# Fitting a minibinder to a bacterial tetratricopeptide repeat protein

The surface covered by our binder was a largely helical face of a bacterial tetratricopeptide repeat protein. Picture a strip of leucines, valines and a tyrosine, with arginines, lysines and other polar residues among and around them.

The target sequence: MYFPFVKAACLLFVLTLSHTPVLLGNGEVRRLLRAEVQLKNAKVYLRTGQPEKGLMLLNRSLAANPDSPESWYTRGLANFKLERHEEACQDWKKACQMEVNWCLGEEYSKAGKFCLSNETGSLE

The starting binder, 65 residues long: MSAYERFIKAAEGADDEEYEDLALLAFASPDAGEELVEAAQDFKKRGPRTEDERRFLRTFERMEE

This is the structural model for those sequences.
Amino acid sequence: MYFPFVKAACLLFVLTLSHTPVLLGNGEVRRLLRAEVQLKNAKVYLRTGQPEKGLMLLNRSLAANPDSPESWYTRGLANFKLERHEEACQDWKKACQMEVNWCLGEEYSKAGKFCLSNETGSLE
Amino acid sequence: MSAYERFIKAAEGADDEEYEDLALLAFASPDAGEELVEAAQDFKKRGPRTEDERRFLRTFERMEE
């Protein structure tokens, strides 16, 4: 069937593009891709009950790429699993401020309303 | 072929810099990335058994640093 062949060809094409040093010779591109990999790995660690390791990866991912609302939201999840609720609130608020769709996360909707209404008002 | 086997085939003969660049693109891929993460976690859990698996796992762990 054509579907697996086309998919394999696309994957091979993408992999061979990274073979050119010019495309990944840019330190910014490597840094951003590494941050993306760290985010993906952190999600696996959160799923498998290792939130401490997930948080460490998310700290590194956000240091390399702070312009990722998904990474902020995912760190909020990590902090929440570690019972660091104020840190989770701050992370979820950051993701929501960057992109409104991240204001709609189920965990953020429950705990984030508390963070926005109670603590944001108190601080200002 | 698994995403791991396709990656190893694509990375055949690659030096360390090229191997890491290929790995970054593969792990970031929406099509293959999750399968590659699962492969790395499996190798980590059972212990890598081949030099290909050891190199793959070392590179995976380096990307986490």

At the outset, the binder's second helix lay against target R30, L33, R34 and V37. Its third met target V44, Y45 and R47, and its fourth reached sites from target R34 to R60.

Structures and outcomes alike were computed, with a predicted interface score standing in for experiment. Each mutant was made from, and compared with, the best design so far, which I'll call the working design.

## A10→F and D21→S

The mutant combining A10→F and D21→S ranked worse. Binder position 10, in the first helix, made no lasting contact with either side chain. Binder D21 had touched target L24 and formed a salt bridge with target R30, whereas serine offered only a hydrogen bond to R30. Binder E17 lost its bridge to that arginine too. Weaker charge pairing may have outweighed gains elsewhere, though neither replacement was tested alone.

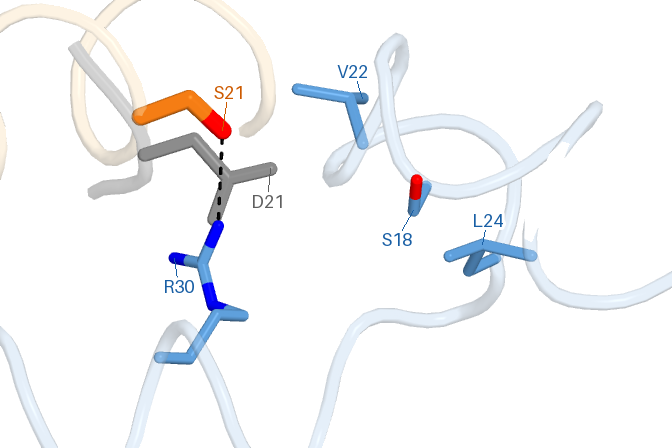
D21→S, with the old side chain gray, the new one orange, and target S18, V22, L24 and R30 blue. Here and below, any dashes link polar atoms that lie close in one sampled model; the text goes by what most predictions agree on, which may be fewer bonds.

## E17→H and A28→Y

With E17→H and A28→Y, predicted affinity was far lower. In the binder's second helix, E17 had paired with target R30, while A28 had grazed target L33, E36, V37 and K40. A tyrosine might crowd that spot, but the mutant could not be placed reliably enough to tell.

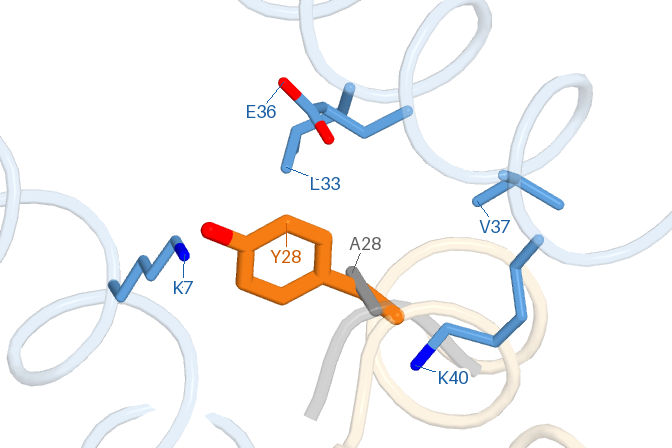
A28→Y with target K7, L33, E36, V37 and K40.

## E18→Y, L24→M and L25→E

Together, E18→Y, L24→M and L25→E were predicted to be strongly deleterious. Binder E18 had no consistent partner, but binder L24 had rested on target L33 and R34, and binder L25 on target L24 and L33. Disturbing this hydrophobic patch was a plausible cause, although no dependable binding arrangement emerged to support that.

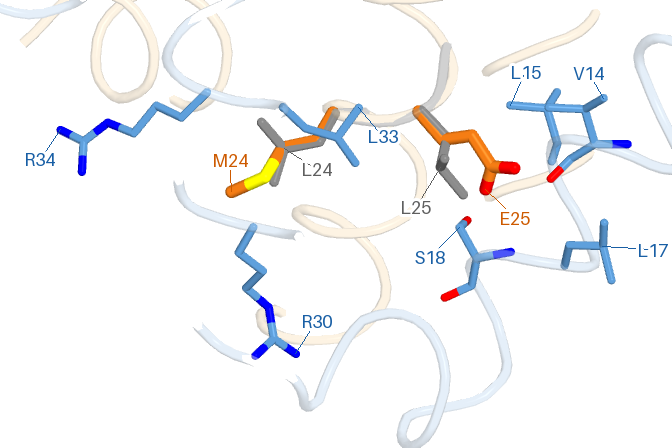
L24→M and L25→E, overlaid on the earlier pose, with target residues including R30, L33 and R34.

## E17→W

On its own, E17→W was inferior by the score. Tryptophan lay against target R30 where glutamate had formed a salt bridge. The binder also shifted, bringing its E20 to that arginine and its E34 to target K43. Accommodating the bulky ring may have cost more than those new pairs returned.

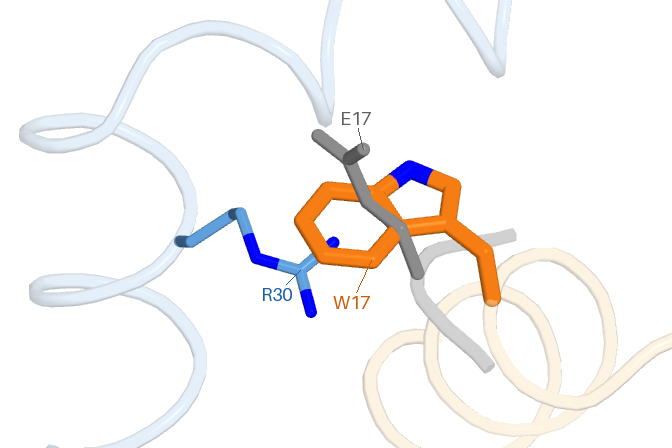
E17→W beside target R30.

## K44→E

The replacement K44→E was predicted to be beneficial. In the binder's third helix, K44 had put a positive charge close to target K53. Glutamate found no stable partner in this model, so the likely gain was relief from repulsion. Notice that an interface can improve without acquiring a contact. This mutant became the working design.

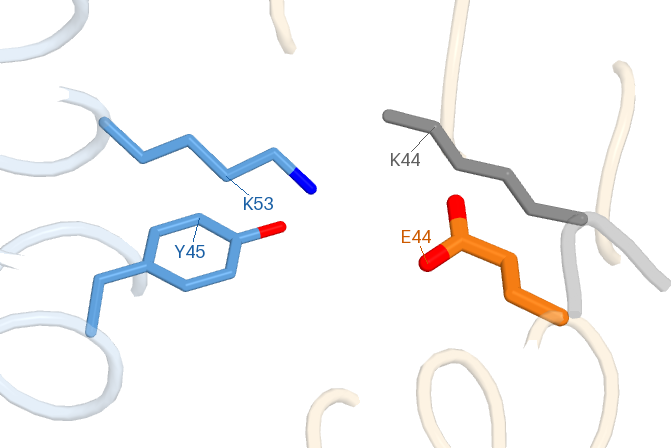
K44→E with target Y45 and K53.

## L25→F

The L25→F mutant was predicted to bind more weakly. Both leucine and phenylalanine reached from the binder's second helix to target L33, so the contacts did not explain the drop. Perhaps the larger, rigid ring fitted less comfortably.

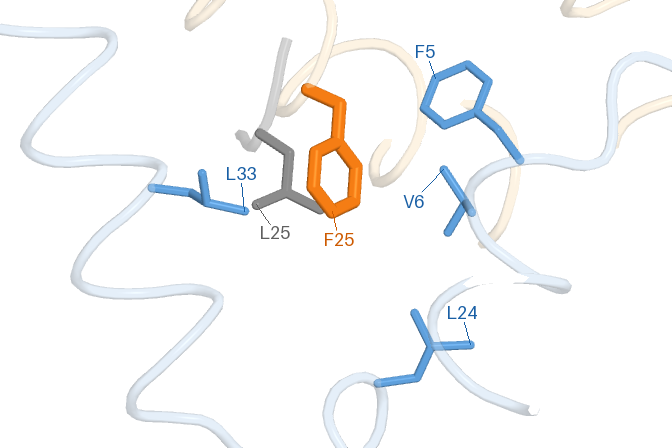
L25→F among target F5, V6, L24 and L33.

## L24→F and R62→G

Pairing L24→F with R62→G produced a mutant that ranked far worse. Binder L24 had nestled against target R30, L33 and R34, while binder R62 had made a backbone hydrogen bond with R34. Phenylalanine could have been too bulky, or glycine could have loosened the fourth helix. Without a trustworthy model of the complex, both remained guesses.

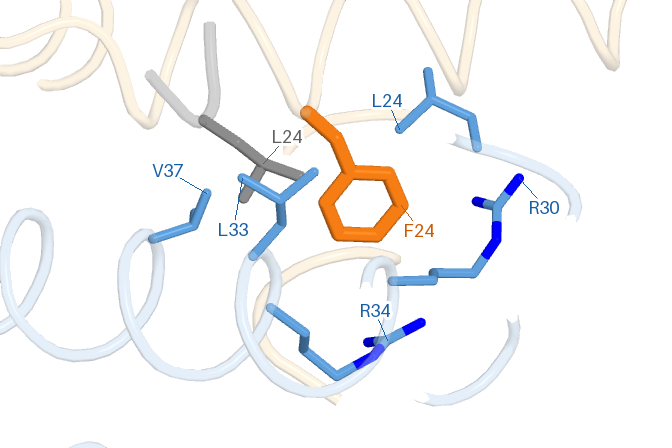
L24→F with target L24, R30, L33, R34 and V37.

## L25→M

Back at binder position 25, L25→M was predicted to be neutral. Methionine only brushed target L24 and L33, suggesting that leucine's closer fit against L33 had contributed little. The working design stayed as it was.

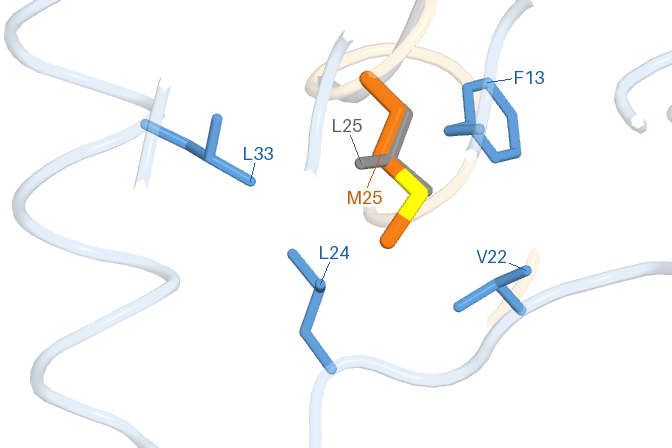
L25→M with target F13, V22, L24 and L33, the old binder overlaid on the new pose.

## E17→L

E17→L left the ranking essentially unchanged. By now binder E17 was only just reaching target R30, so there was probably little to lose. Leucine made no persistent contact, the binder moved on the target, and the replacement was not kept.

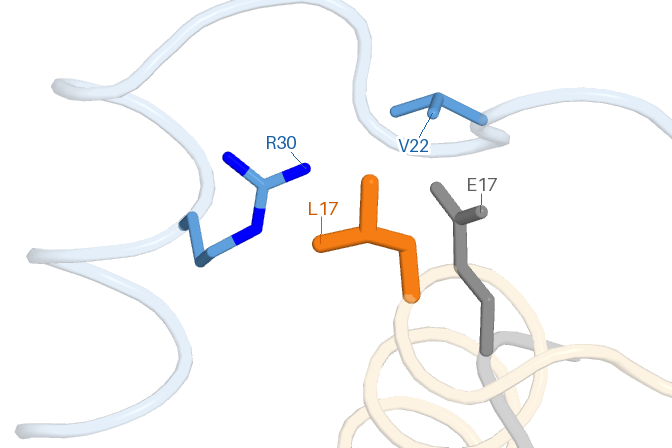
E17→L with target V22 and R30.

## P30→Y, M63→N and E64→Y

With P30→Y, M63→N and E64→Y, predicted affinity fell sharply. Binder P30, in a loop, had only skimmed target K40. In the fourth helix, however, M63 had made a backbone hydrogen bond with target Q38, and E64 had engaged target N41, Y45, L57 and R60. That network may have been disrupted, but the mutant's placement was too uncertain to assign blame.

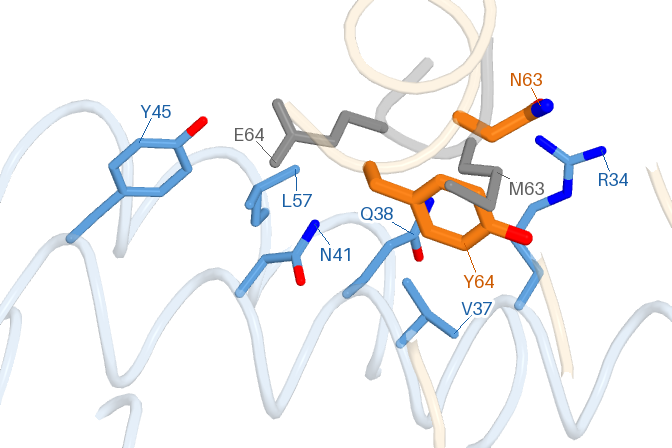
E64→Y and M63→N, overlaid on the earlier pose, with target R34, V37, Q38, N41, Y45 and L57.

## V37→A and M63→L

The combination of V37→A and M63→L ranked better. Binder A37 kept valine's contacts with target N41 and V44, while binder L63 added hydrophobic packing against target V37. Elsewhere, binder E34 gained a salt bridge to target K43, and binder Q41 a hydrogen bond to target T48. The smaller alanine may have let the third helix settle, or the leucine may have supplied the gain. Both entered the working design.

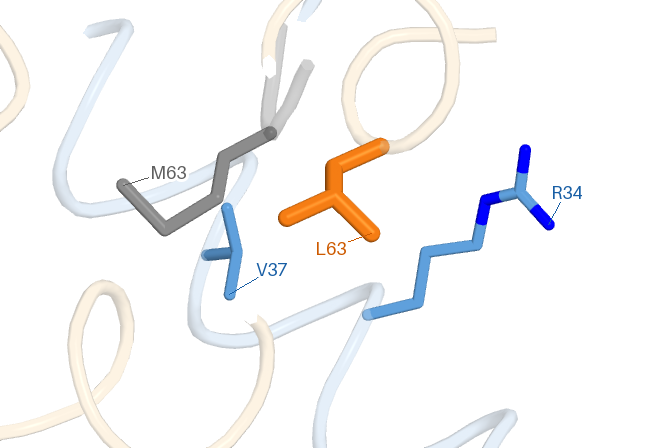
M63→L with target R34 and V37.

## E34→F and R62→L

E34→F with R62→L was predicted to be deleterious. Binder position 62 kept its backbone hydrogen bond with target R34. Binder position 34, though, traded salt bridges to target K43 and R47 for packing against K40 and K43. A neutral ring was probably a poor substitute for an acid among those positive charges.

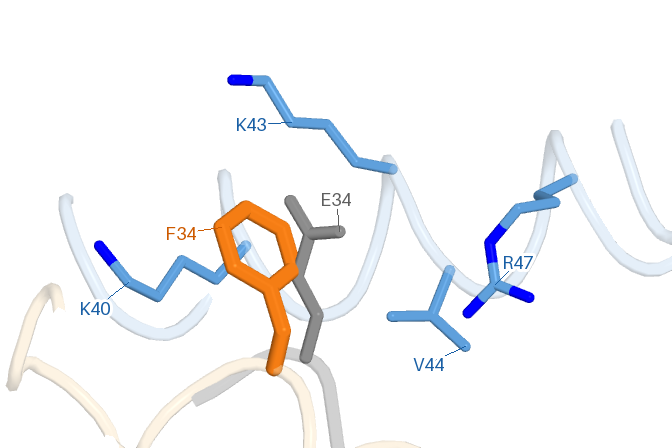
E34→F with target K40, K43, V44 and R47.

## E17→N and L63→W

The mutant carrying E17→N and L63→W ranked worse. Binder position 17 had no regular partner before or after. Tryptophan lay against target R34 and V37, but neighboring binder E64 lost its hydrogen bonds with target Q38 and N41. Despite new contacts elsewhere, the large ring may have unsettled the end of the fourth helix.

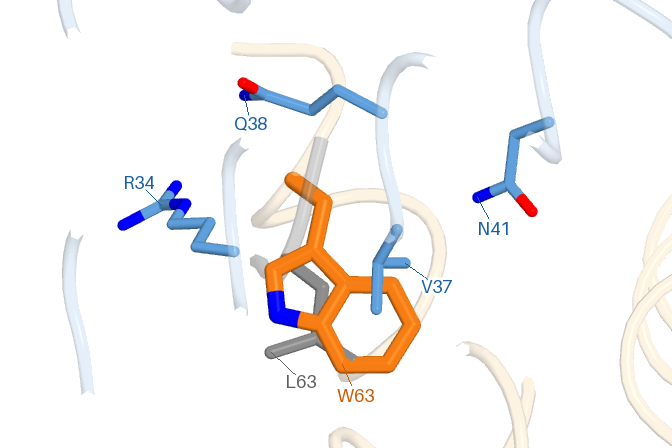
L63→W with target R34, V37, Q38 and N41.

## A37→E and E44→Y

With A37→E and E44→Y, the binder was predicted to bind much more weakly. Its A37 had sat against target N41 and V44, while its E44 had no fixed partner. Forcing a longer, charged side chain into alanine's space could have been costly, but no reliable complex emerged, and the tyrosine might also have contributed.

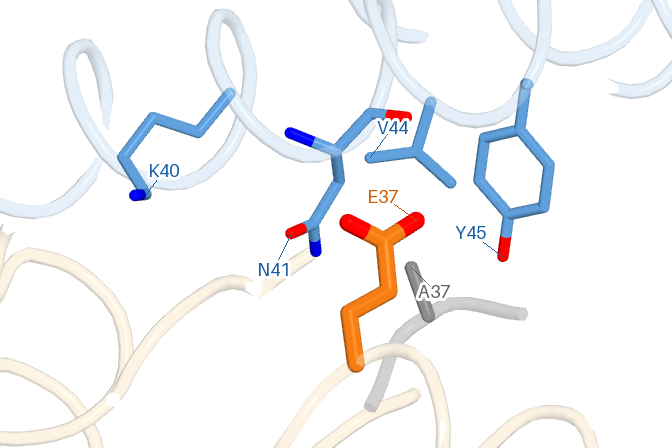
A37→E with target K40, N41, V44 and Y45.

## E34→Q and E38→N

E34→Q plus E38→N was far inferior by the score. Both binder glutamates had touched target V44 and formed salt bridges with target R47, and E34 had also paired with target K43. The neutral amides lost these bridges and scarcely reached the surface. This suggested that negative charge mattered on the third helix, without separating the two positions.

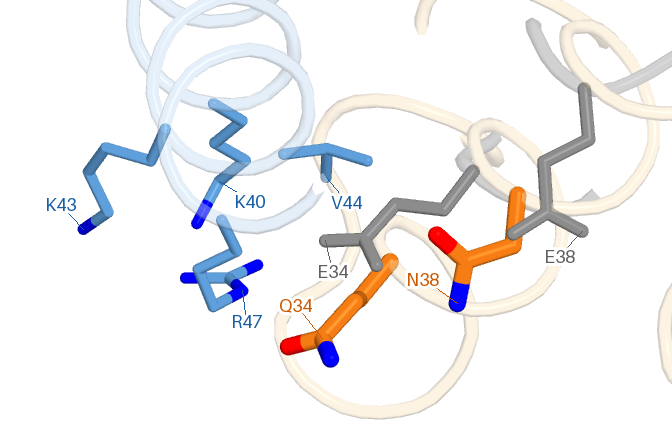
E34→Q and E38→N with target K40, K43, V44 and R47.

## L25→E, F60→Y and E64→N

For the mutant with L25→E, F60→Y and E64→N, predicted affinity was higher. Binder position 25 gave up its contact with target L24. Binder Y60 stayed against target N41 and added a hydrogen bond to target Y45, as its hydroxyl would allow. The shorter binder N64 released target Y45 and Q38 but held N41, L57 and R60, and binder E44 now also bonded to Y45. Reorganization around that tyrosine may explain the gain. All three replacements were kept.

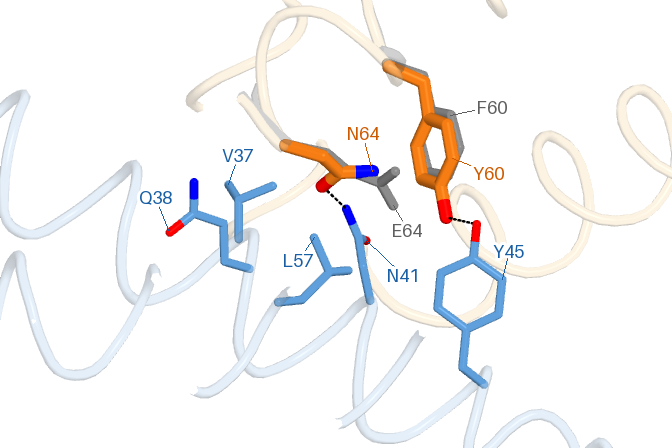
E64→N and F60→Y with target V37, Q38, N41, Y45 and L57.

## What this target wants from a binder

That mutant was the best overall, ranking far better than the start, with a confidently predicted interface. It carried L25→E, V37→A, K44→E, F60→Y, M63→L and E64→N.

Its sequence: MSAYERFIKAAEGADDEEYEDLALEAFASPDAGEELAEAAQDFEKRGPRTEDERRFLRTYERLNE

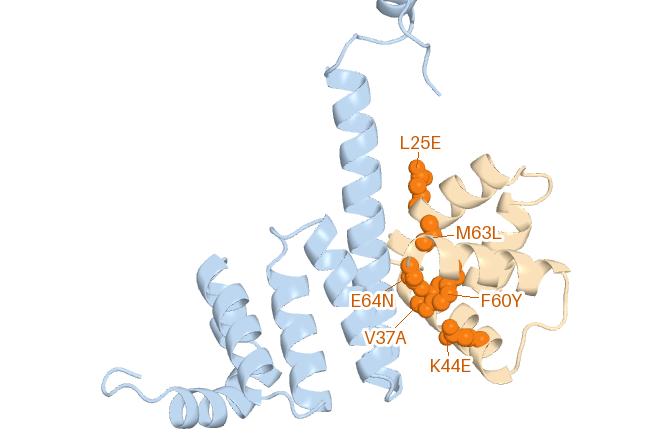
The final complex, with the target pale blue, the binder pale orange, and side chains that differ from the start as orange spheres.

So what should you take away? On the binder's second helix, the predictions favored keeping D21 opposite target R30, with hydrophobic L24 and F27 over target L33 and V37. On the third, they favored acids at 34 and 38 facing target K43 and R47, a small residue at 37 against target V44, and an acid at 44, which finally paired with target K53. On the fourth, the preferred combination put leucine at 63 on target V37, with Y60 and N64 hydrogen bonding to target Y45 and N41.

The predictions disfavored a positive charge near target K53, neutralizing the third helix's acidic pair, and large rings at binder positions 17 and 25. Extra bulk at binder positions 24, 28, 37 and 63 also looked risky, though that evidence came only from combined replacements.